The target is a DUF7684 domain-containing protein from Pseudomonadota.

Target sequence: MNYIQVKEQEALPSIEHLYPFKCLVIISENVSQVRQDEISMWLVKSGCVVMCAWGISCSSWDDSVDYACIEMFNYNQPPPERFVLTTWHENESLDEAMFFLKHLISHPEHNLENIILLHISSKNQSKEIIAKFENA

Starting antibody Fv, with heavy and light chains each numbered sequentially: VH: EVQLVQSGAEVKKPGESLKISCKGSGYIFTRYWIGWVRQMPGEGLEWLGIIYPSDSDTKYSPSFQGQVTISVDKSINTAYLHWSSLKASDTAMYFCARRGSGSFSALSYRYALDPWGQGTLVTVSS VL: EIQMTQSPSTLSASVGDRVTITCRASQSRITSIAWYQQKPGKAPKLLIYKAFLLESGVPSRFSASGSGTEFTLTISGLQPDDFATYYCQQSKDSSIAFGQGTKVEIK

Folding the sequences together gives this model.
Amino acid sequence: MNYIQVKEQEALPSIEHLYPFKCLVIISENVSQVRQDEISMWLVKSGCVVMCAWGISCSSWDDSVDYACIEMFNYNQPPPERFVLTTWHENESLDEAMFFLKHLISHPEHNLENIILLHISSKNQSKEIIAKFENA
Amino acid sequence: EVQLVQSGAEVKKPGESLKISCKGSGYIFTRYWIGWVRQMPGEGLEWLGIIYPSDSDTKYSPSFQGQVTISVDKSINTAYLHWSSLKASDTAMYFCARRGSGSFSALSYRYALDPWGQGTLVTVSS
Amino acid sequence: EIQMTQSPSTLSASVGDRVTITCRASQSRITSIAWYQQKPGKAPKLLIYKAFLLESGVPSRFSASGSGTEFTLTISGLQPDDFATYYCQQSKDSSIAFGQGTKVEIK
Repeated sequence: MNYIQVKEQEALPSIEHLYPFKCLVIISENVSQVRQDEISMWLVKSGCVVMCAWGISCSSWDDSVDYACIEMFNYNQPPPERFVLTTWHENESLDEAMFFLKHLISHPEHNLENIILLHISSKNQSKEIIAKFENA
Repeated sequence: EVQLVQSGAEVKKPGESLKISCKGSGYIFTRYWIGWVRQMPGEGLEWLGIIYPSDSDTKYSPSFQGQVTISVDKSINTAYLHWSSLKASDTAMYFCARRGSGSFSALSYRYALDPWGQGTLVTVSS
Repeated sequence: EIQMTQSPSTLSASVGDRVTITCRASQSRITSIAWYQQKPGKAPKLLIYKAFLLESGVPSRFSASGSGTEFTLTISGLQPDDFATYYCQQSKDSSIAFGQGTKVEIK
């Protein structure tokens, strides 16, 4: 399990070595649409195959990742191993979203062990978020 | 099995009130949206609105805002569509349908409607 | 708010034909398109969800594709059971929009 904090302006780290992985995007703050699209394309290109979104405007992050996947494959059906399953958790607590990512969702083509907790925030809350996830 | 069962057909006069029902079974009712869809005779499908039973969060189509009320009684797994004063132009088939919450299923159907109720025919005539 | 423009409104075809139904969205960046089949007096039946995925039990002769704001449903090798009305559906921000429908009739 990996905690990654991302804010409006910074280089996105190389995470391709974690392919295939599942990701919980925790949106504590808004970023620009351009940045949101950049992060979404970075996730898809890096090998994300499951993305669950929770927080501020989480349905729009679900849309951004879906759009990135569709564009990456030129509006054609992606290879089954690269198809990104997406969810959003707008009427749920963070605990419920974490439980869903950890225990309930799976990918038909992968046995997923690599997990990213992607926190969209100007503040680092790794201690609290990691502890919450470990208890989920 | 997952089912939505709607109340029976209604014949009403203009100005009367009406409440039709949609009962869900075979799944956790509070974890999915319920949407209502109208189909006027010989016409296509029109969305009326959706409700999330857990907290009664309700969204209406702009075309139907203020014309109908969507509600839920989660203790009996039932959603309702309610008119305070029917018009002849309300004559239609009304469907309820379950919409994914974006999370609570094996795969997200977040914009898809499945299953559908069998429909309730409402006829409003003088 | 999102509007879906579906074409054609009526399509005449024979058993074995390949038929294509098109929906065009009023906005770009559309990611969730569903397709439904409806027979007279019945509720719609889900065929395709999330743009490409076949619902369980739907024959593989049904497929879907998209390009920008334009999405298609294709039936390869039309069967007698396929004569029905088809609807596309898209939503955004907890709203839902249906296309006008395409009636597929026997020639």

All structures and binding effects here are computed predictions, not measurements.

## Design 1

Heavy S103Y + heavy L107F + light F52P: keep or toss?

Prediction: Toss; modelled binding worsens.

In the baseline, heavy S103 hydrogen-bonds to target E92, light F52 rests against target I70, Y75 and N76, and heavy L107 has no stable contact. The mutant cannot be placed reliably on the target, so blaming the lost hydrogen bond or aromatic packing is guesswork.

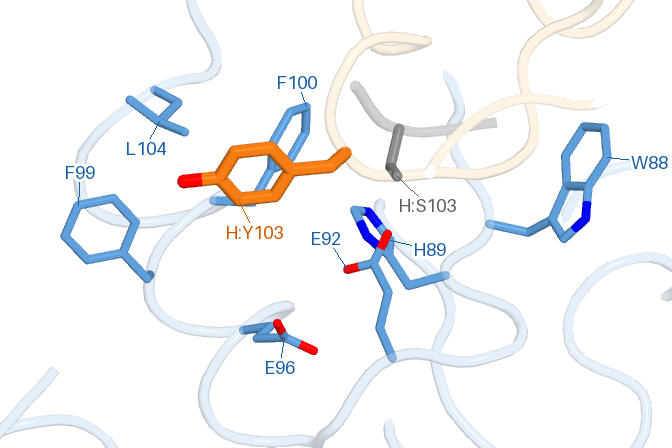
Heavy S103Y near target H89 and E92, with the old side chain gray, the new one orange and target residues blue. Throughout, dashed lines are the polar contacts of just the one model drawn; the text follows the consensus of the predictions, so the two can differ.

## Design 2

What's the binding verdict on heavy R110K?

Prediction: Favorable, with stronger binding expected.

This CDR-H3 arginine has no steady partner. Lysine forms salt bridges with target D62 and D66 and hydrogen-bonds to target T86, although heavy F104 leaves target E92. The charge is unchanged, so the gain probably comes from lysine's smaller tip fitting this acidic site. This becomes the baseline.

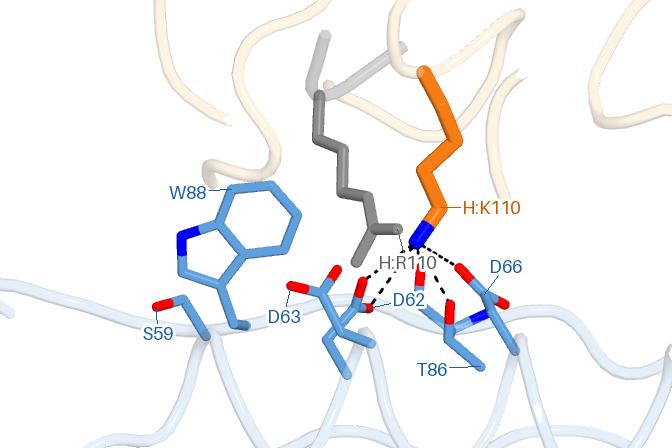
Heavy R110K with target D62, D66 and T86.

## Design 3

Would heavy S101A + heavy Y111R + light T31S + light A51V disrupt binding?

Prediction: No, computed binding improves greatly.

Heavy R111 preserves tyrosine's packing against target W88 while adding salt bridges to target D62 and D63 and hydrogen bonds to target S59. Light S31 trades contact with target I70 for a hydrogen bond to the target D63 backbone. Light V51 meets target Y75, heavy A101 gives up a faint contact, and CDR-H2 engages target N91.

Extra positive charge beside the aspartates is a plausible driver, though no mutation is isolated. All four enter the baseline.

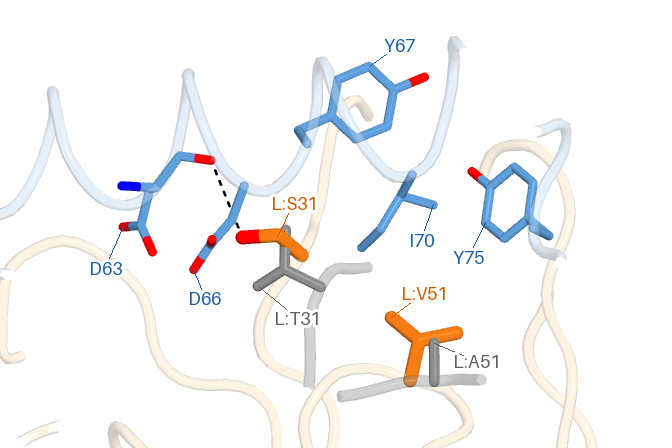
Light T31S + light A51V with target D63, D66, Y67 and Y75.

## Design 4

Does light L53Y give the target a stronger partner than the baseline?

Prediction: No, a weaker one is expected.

In CDR-L2, leucine only grazes target Q77, whereas tyrosine lies against target Q77 and F83. However, heavy R99 loses its salt bridge to target E90, and negatively charged heavy D57 approaches that glutamate. These shifts may outweigh the added packing. The baseline stays.

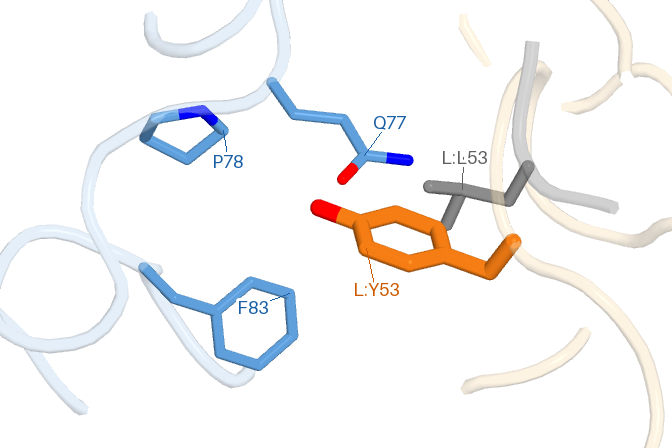
Light L53Y with target Q77, P78 and F83.

## Design 5

What does heavy S105T + heavy R111N + light R29K + light S31G do to binding?

Prediction: It sharply weakens modelled binding.

Heavy N111 still touches target W88 but lacks the salt bridges to target D62 and D63, a likely cost. Heavy T105 and light G31 also lose hydrogen bonds to the target backbone, while light K29 retains the bridge to target D37. The blame cannot be separated, and none is kept.

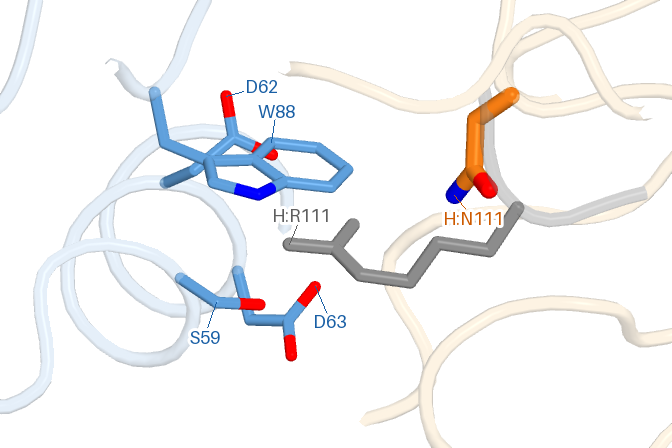
Heavy R111N with target D62, D63 and W88.

## Design 6

Light S94G: keep or toss?

Prediction: Toss; computed binding drops.

This CDR-L3 serine merely brushes target E90, and glycine has no lasting contact. Heavy S103 also loses its backbone hydrogen bond to target W88. Glycine might loosen the loop, but the contacts offer no firm explanation.

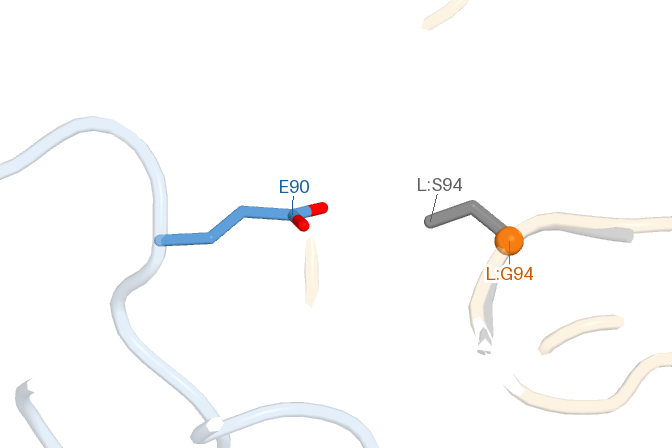
Light S94G with target E90.

## Design 7

What's the binding verdict on heavy R31G?

Prediction: Indifferent, with no real change expected.

Neither residue engages the target from this CDR-H1 position. Heavy S103 shifts toward target E92 and F100 and again loses its backbone bond to target W88, suggesting that bond is replaceable. The baseline stays.

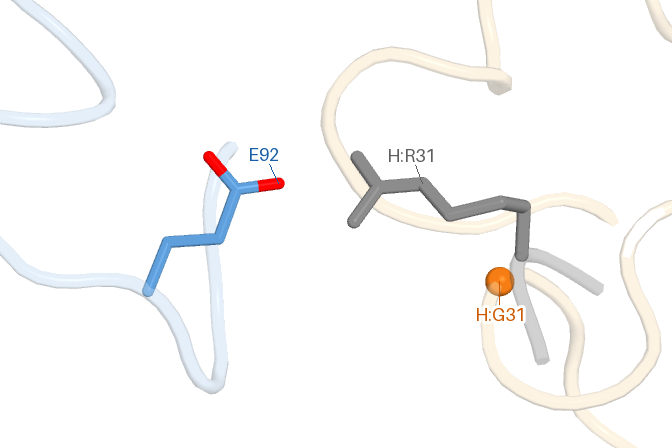
Heavy R31G with target E92.

## Design 8

Would heavy G102R disrupt binding?

Prediction: Yes, modelled binding is severely disrupted.

Glycine pairs backbone to backbone with target W88, a strand residue. Arginine loses that hydrogen bond and leans on target E90, whose salt bridge to heavy R99 disappears. Such a close approach probably leaves little room for a side chain, even a positive one on an acidic surface. Glycine stays.

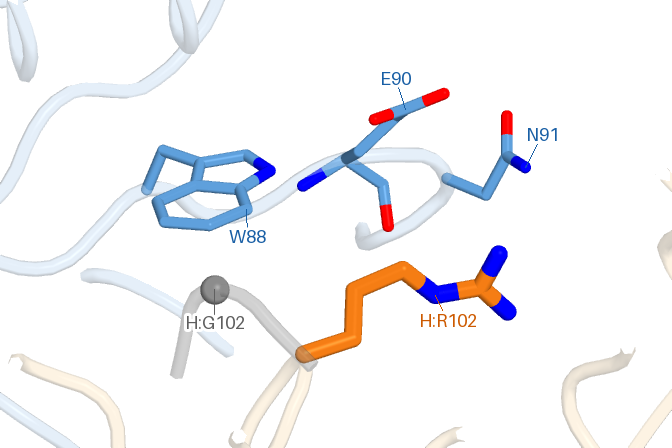
Heavy G102R with target W88, E90 and N91.

## Design 9

Does light R29K + light L53Y + light E55L give the target a stronger partner?

Prediction: Yes, a stronger one is expected.

Light K29 maintains arginine's contacts with target D37 and Y67. Light Y53 adds packing against target Q77 and F83, and the light G68 backbone gains a hydrogen bond to target Y75. Light position 55 has no steady contact before or after.

Since light L53Y alone fares worse, its companions appear to matter, perhaps by removing a negative charge from the binder of an acidic target. All three join the baseline.

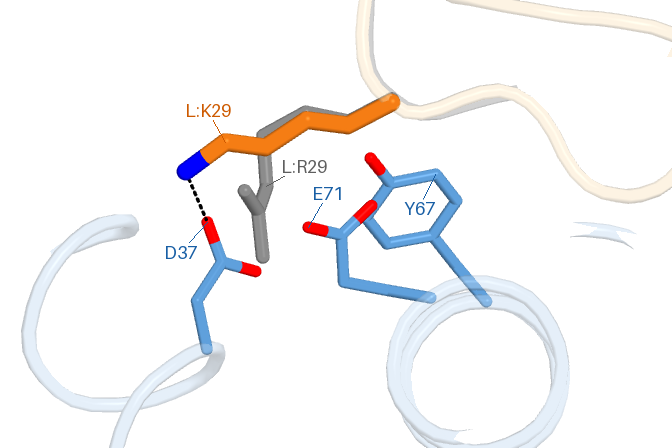
Light R29K with target D37 and Y67.

## Design 10

What does light K92M do to binding?

Prediction: Nothing notable; computed binding holds steady.

Methionine settles against target D63, which lysine only skims. Light D93 gains a hydrogen bond to target S59, while light S32 and light G68 lose theirs. The changes may cancel, and the baseline stays.

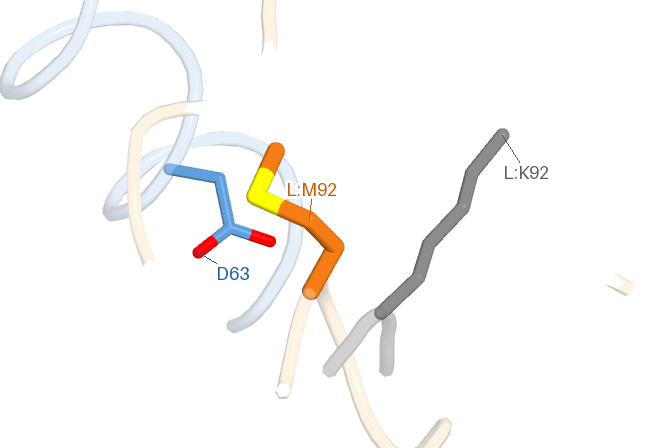
Light K92M with target D63.

## Design 11

Light S31P: keep or toss?

Prediction: Either; modelled binding is essentially unaffected.

Proline gives up serine's hydrogen bond to the target D63 backbone but nestles against target D63, D66 and Y67. Compact packing on this helix seems an adequate substitute. The baseline retains serine.

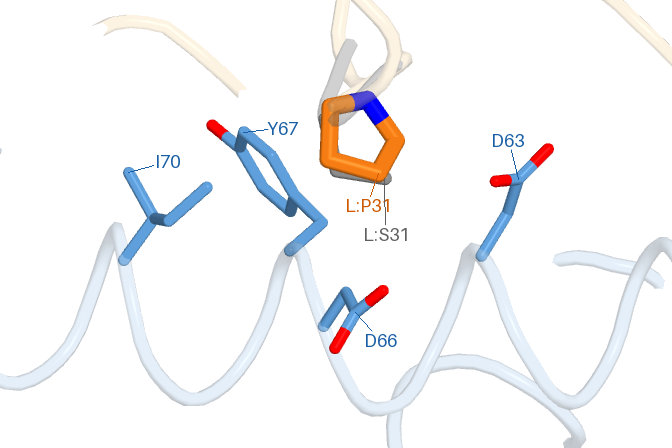
Light S31P with target D63, D66 and Y67.

## Design 12

What's the binding verdict on heavy D55S + heavy R111T + light K29M + light S31F?

Prediction: Unfavorable, with much weaker binding expected.

No trustworthy arrangement emerges, so the new contacts are unknown. The mutations remove charges that pair with target D37, D62 and D63, shorten a partner of target N91, and add bulk where light S31 meets the helix. Any could contribute, and none is kept.

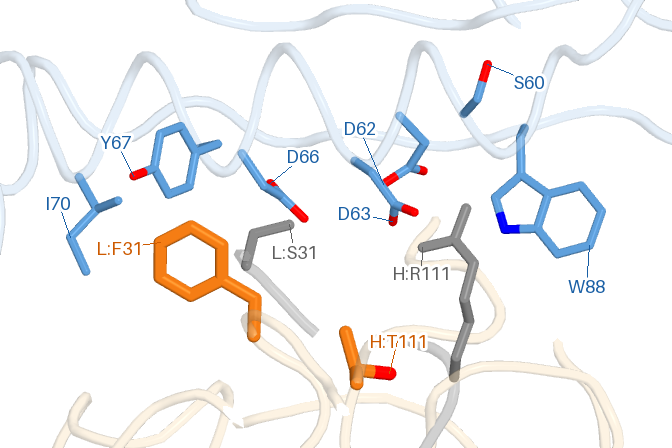
Light S31F + heavy R111T with target D62, D63, Y67 and W88.

## Design 13

Would heavy D57S + heavy S103N + light K29G + light S31I disrupt binding?

Prediction: Yes, computed binding falls steeply.

Heavy S57 loses the hydrogen bond to target N91, light G29 the salt bridge to target D37, and light I31 the bond to the target D63 backbone. Heavy N103 still engages target E92 and F100, so the combined polar losses elsewhere look the likelier cause. The baseline stays.

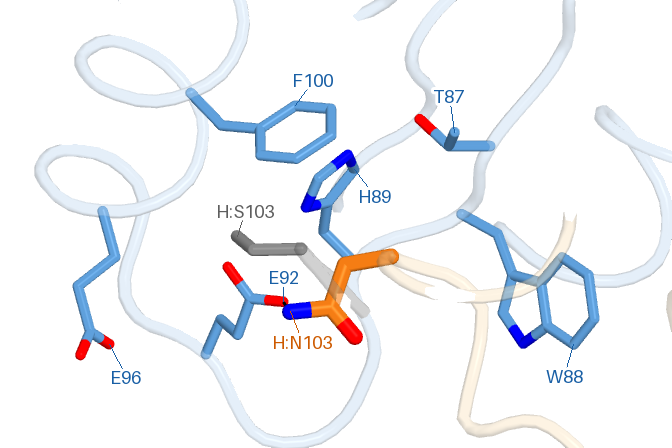
Heavy S103N with target W88, E92 and F100.

## Design 14

Does light Y53I give the target a stronger partner?

Prediction: No, a roughly equivalent one is expected.

Isoleucine lets go of target Q77 and F83, suggesting tyrosine's packing contributes little. Salt bridges from heavy R111 to target D63 and light K29 to target D37 also lapse, so the contacts do not fully explain the tie. Tyrosine stays.

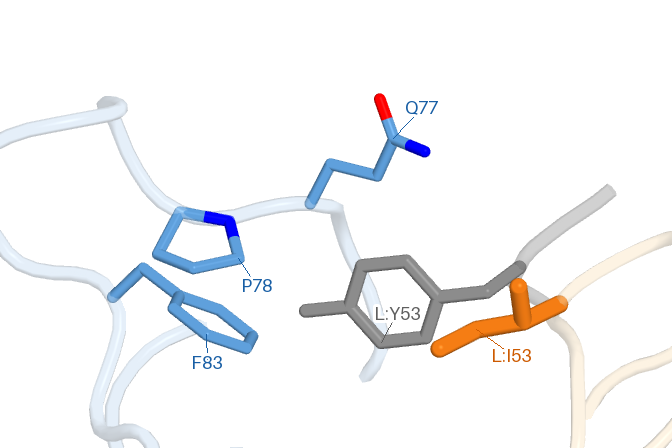
Light Y53I with target Q77, P78 and F83.

## What the predictions favor

Design 9 is the best overall, with far stronger predicted binding than the start. It carries heavy S101A + R110K + Y111R and light R29K + T31S + A51V + L53Y + E55L.

Final sequence: VH: EVQLVQSGAEVKKPGESLKISCKGSGYIFTRYWIGWVRQMPGEGLEWLGIIYPSDSDTKYSPSFQGQVTISVDKSINTAYLHWSSLKASDTAMYFCARRGAGSFSALSYKRALDPWGQGTLVTVSS VL: EIQMTQSPSTLSASVGDRVTITCRASQSKISSIAWYQQKPGKAPKLLIYKVFYLLSGVPSRFSASGSGTEFTLTISGLQPDDFATYYCQQSKDSSIAFGQGTKVEIK

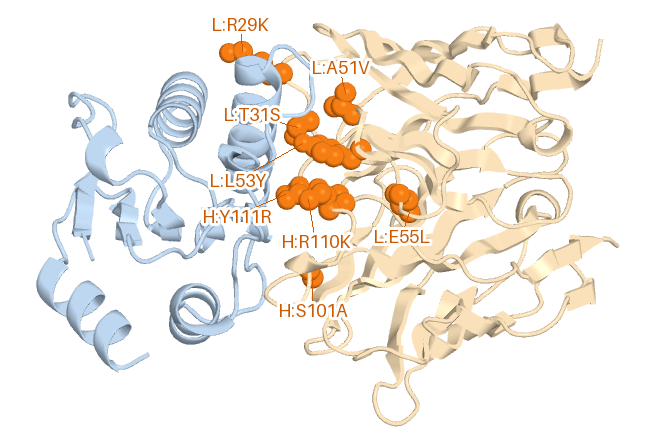
The final complex, with the target pale blue, the binder pale orange and side chains that differ from the start as orange spheres.

The predictions favor well-placed positive charge facing target D62, D63 and D66. Lysine at heavy 110 has the cleanest evidence, while support for arginine at heavy 111 comes from combined mutations. Light K50 joins this cluster, and light K29 and heavy R99 pair with target D37 and E90, respectively.

They also favor glycine at heavy 102 against target W88, and a compact residue such as serine or proline at light 31. Around these, polar heavy D55, D57 and S103 bond to target N91 and E92, and aromatic light F52 covers target I70 and Y75. Light 53 accepts tyrosine or isoleucine in the final background.

The clearest things to avoid are arginine at heavy 102 and glycine at light 94, along with combinations that strip the charge from heavy 111 or light 29 while making light 31 glycine or bulky.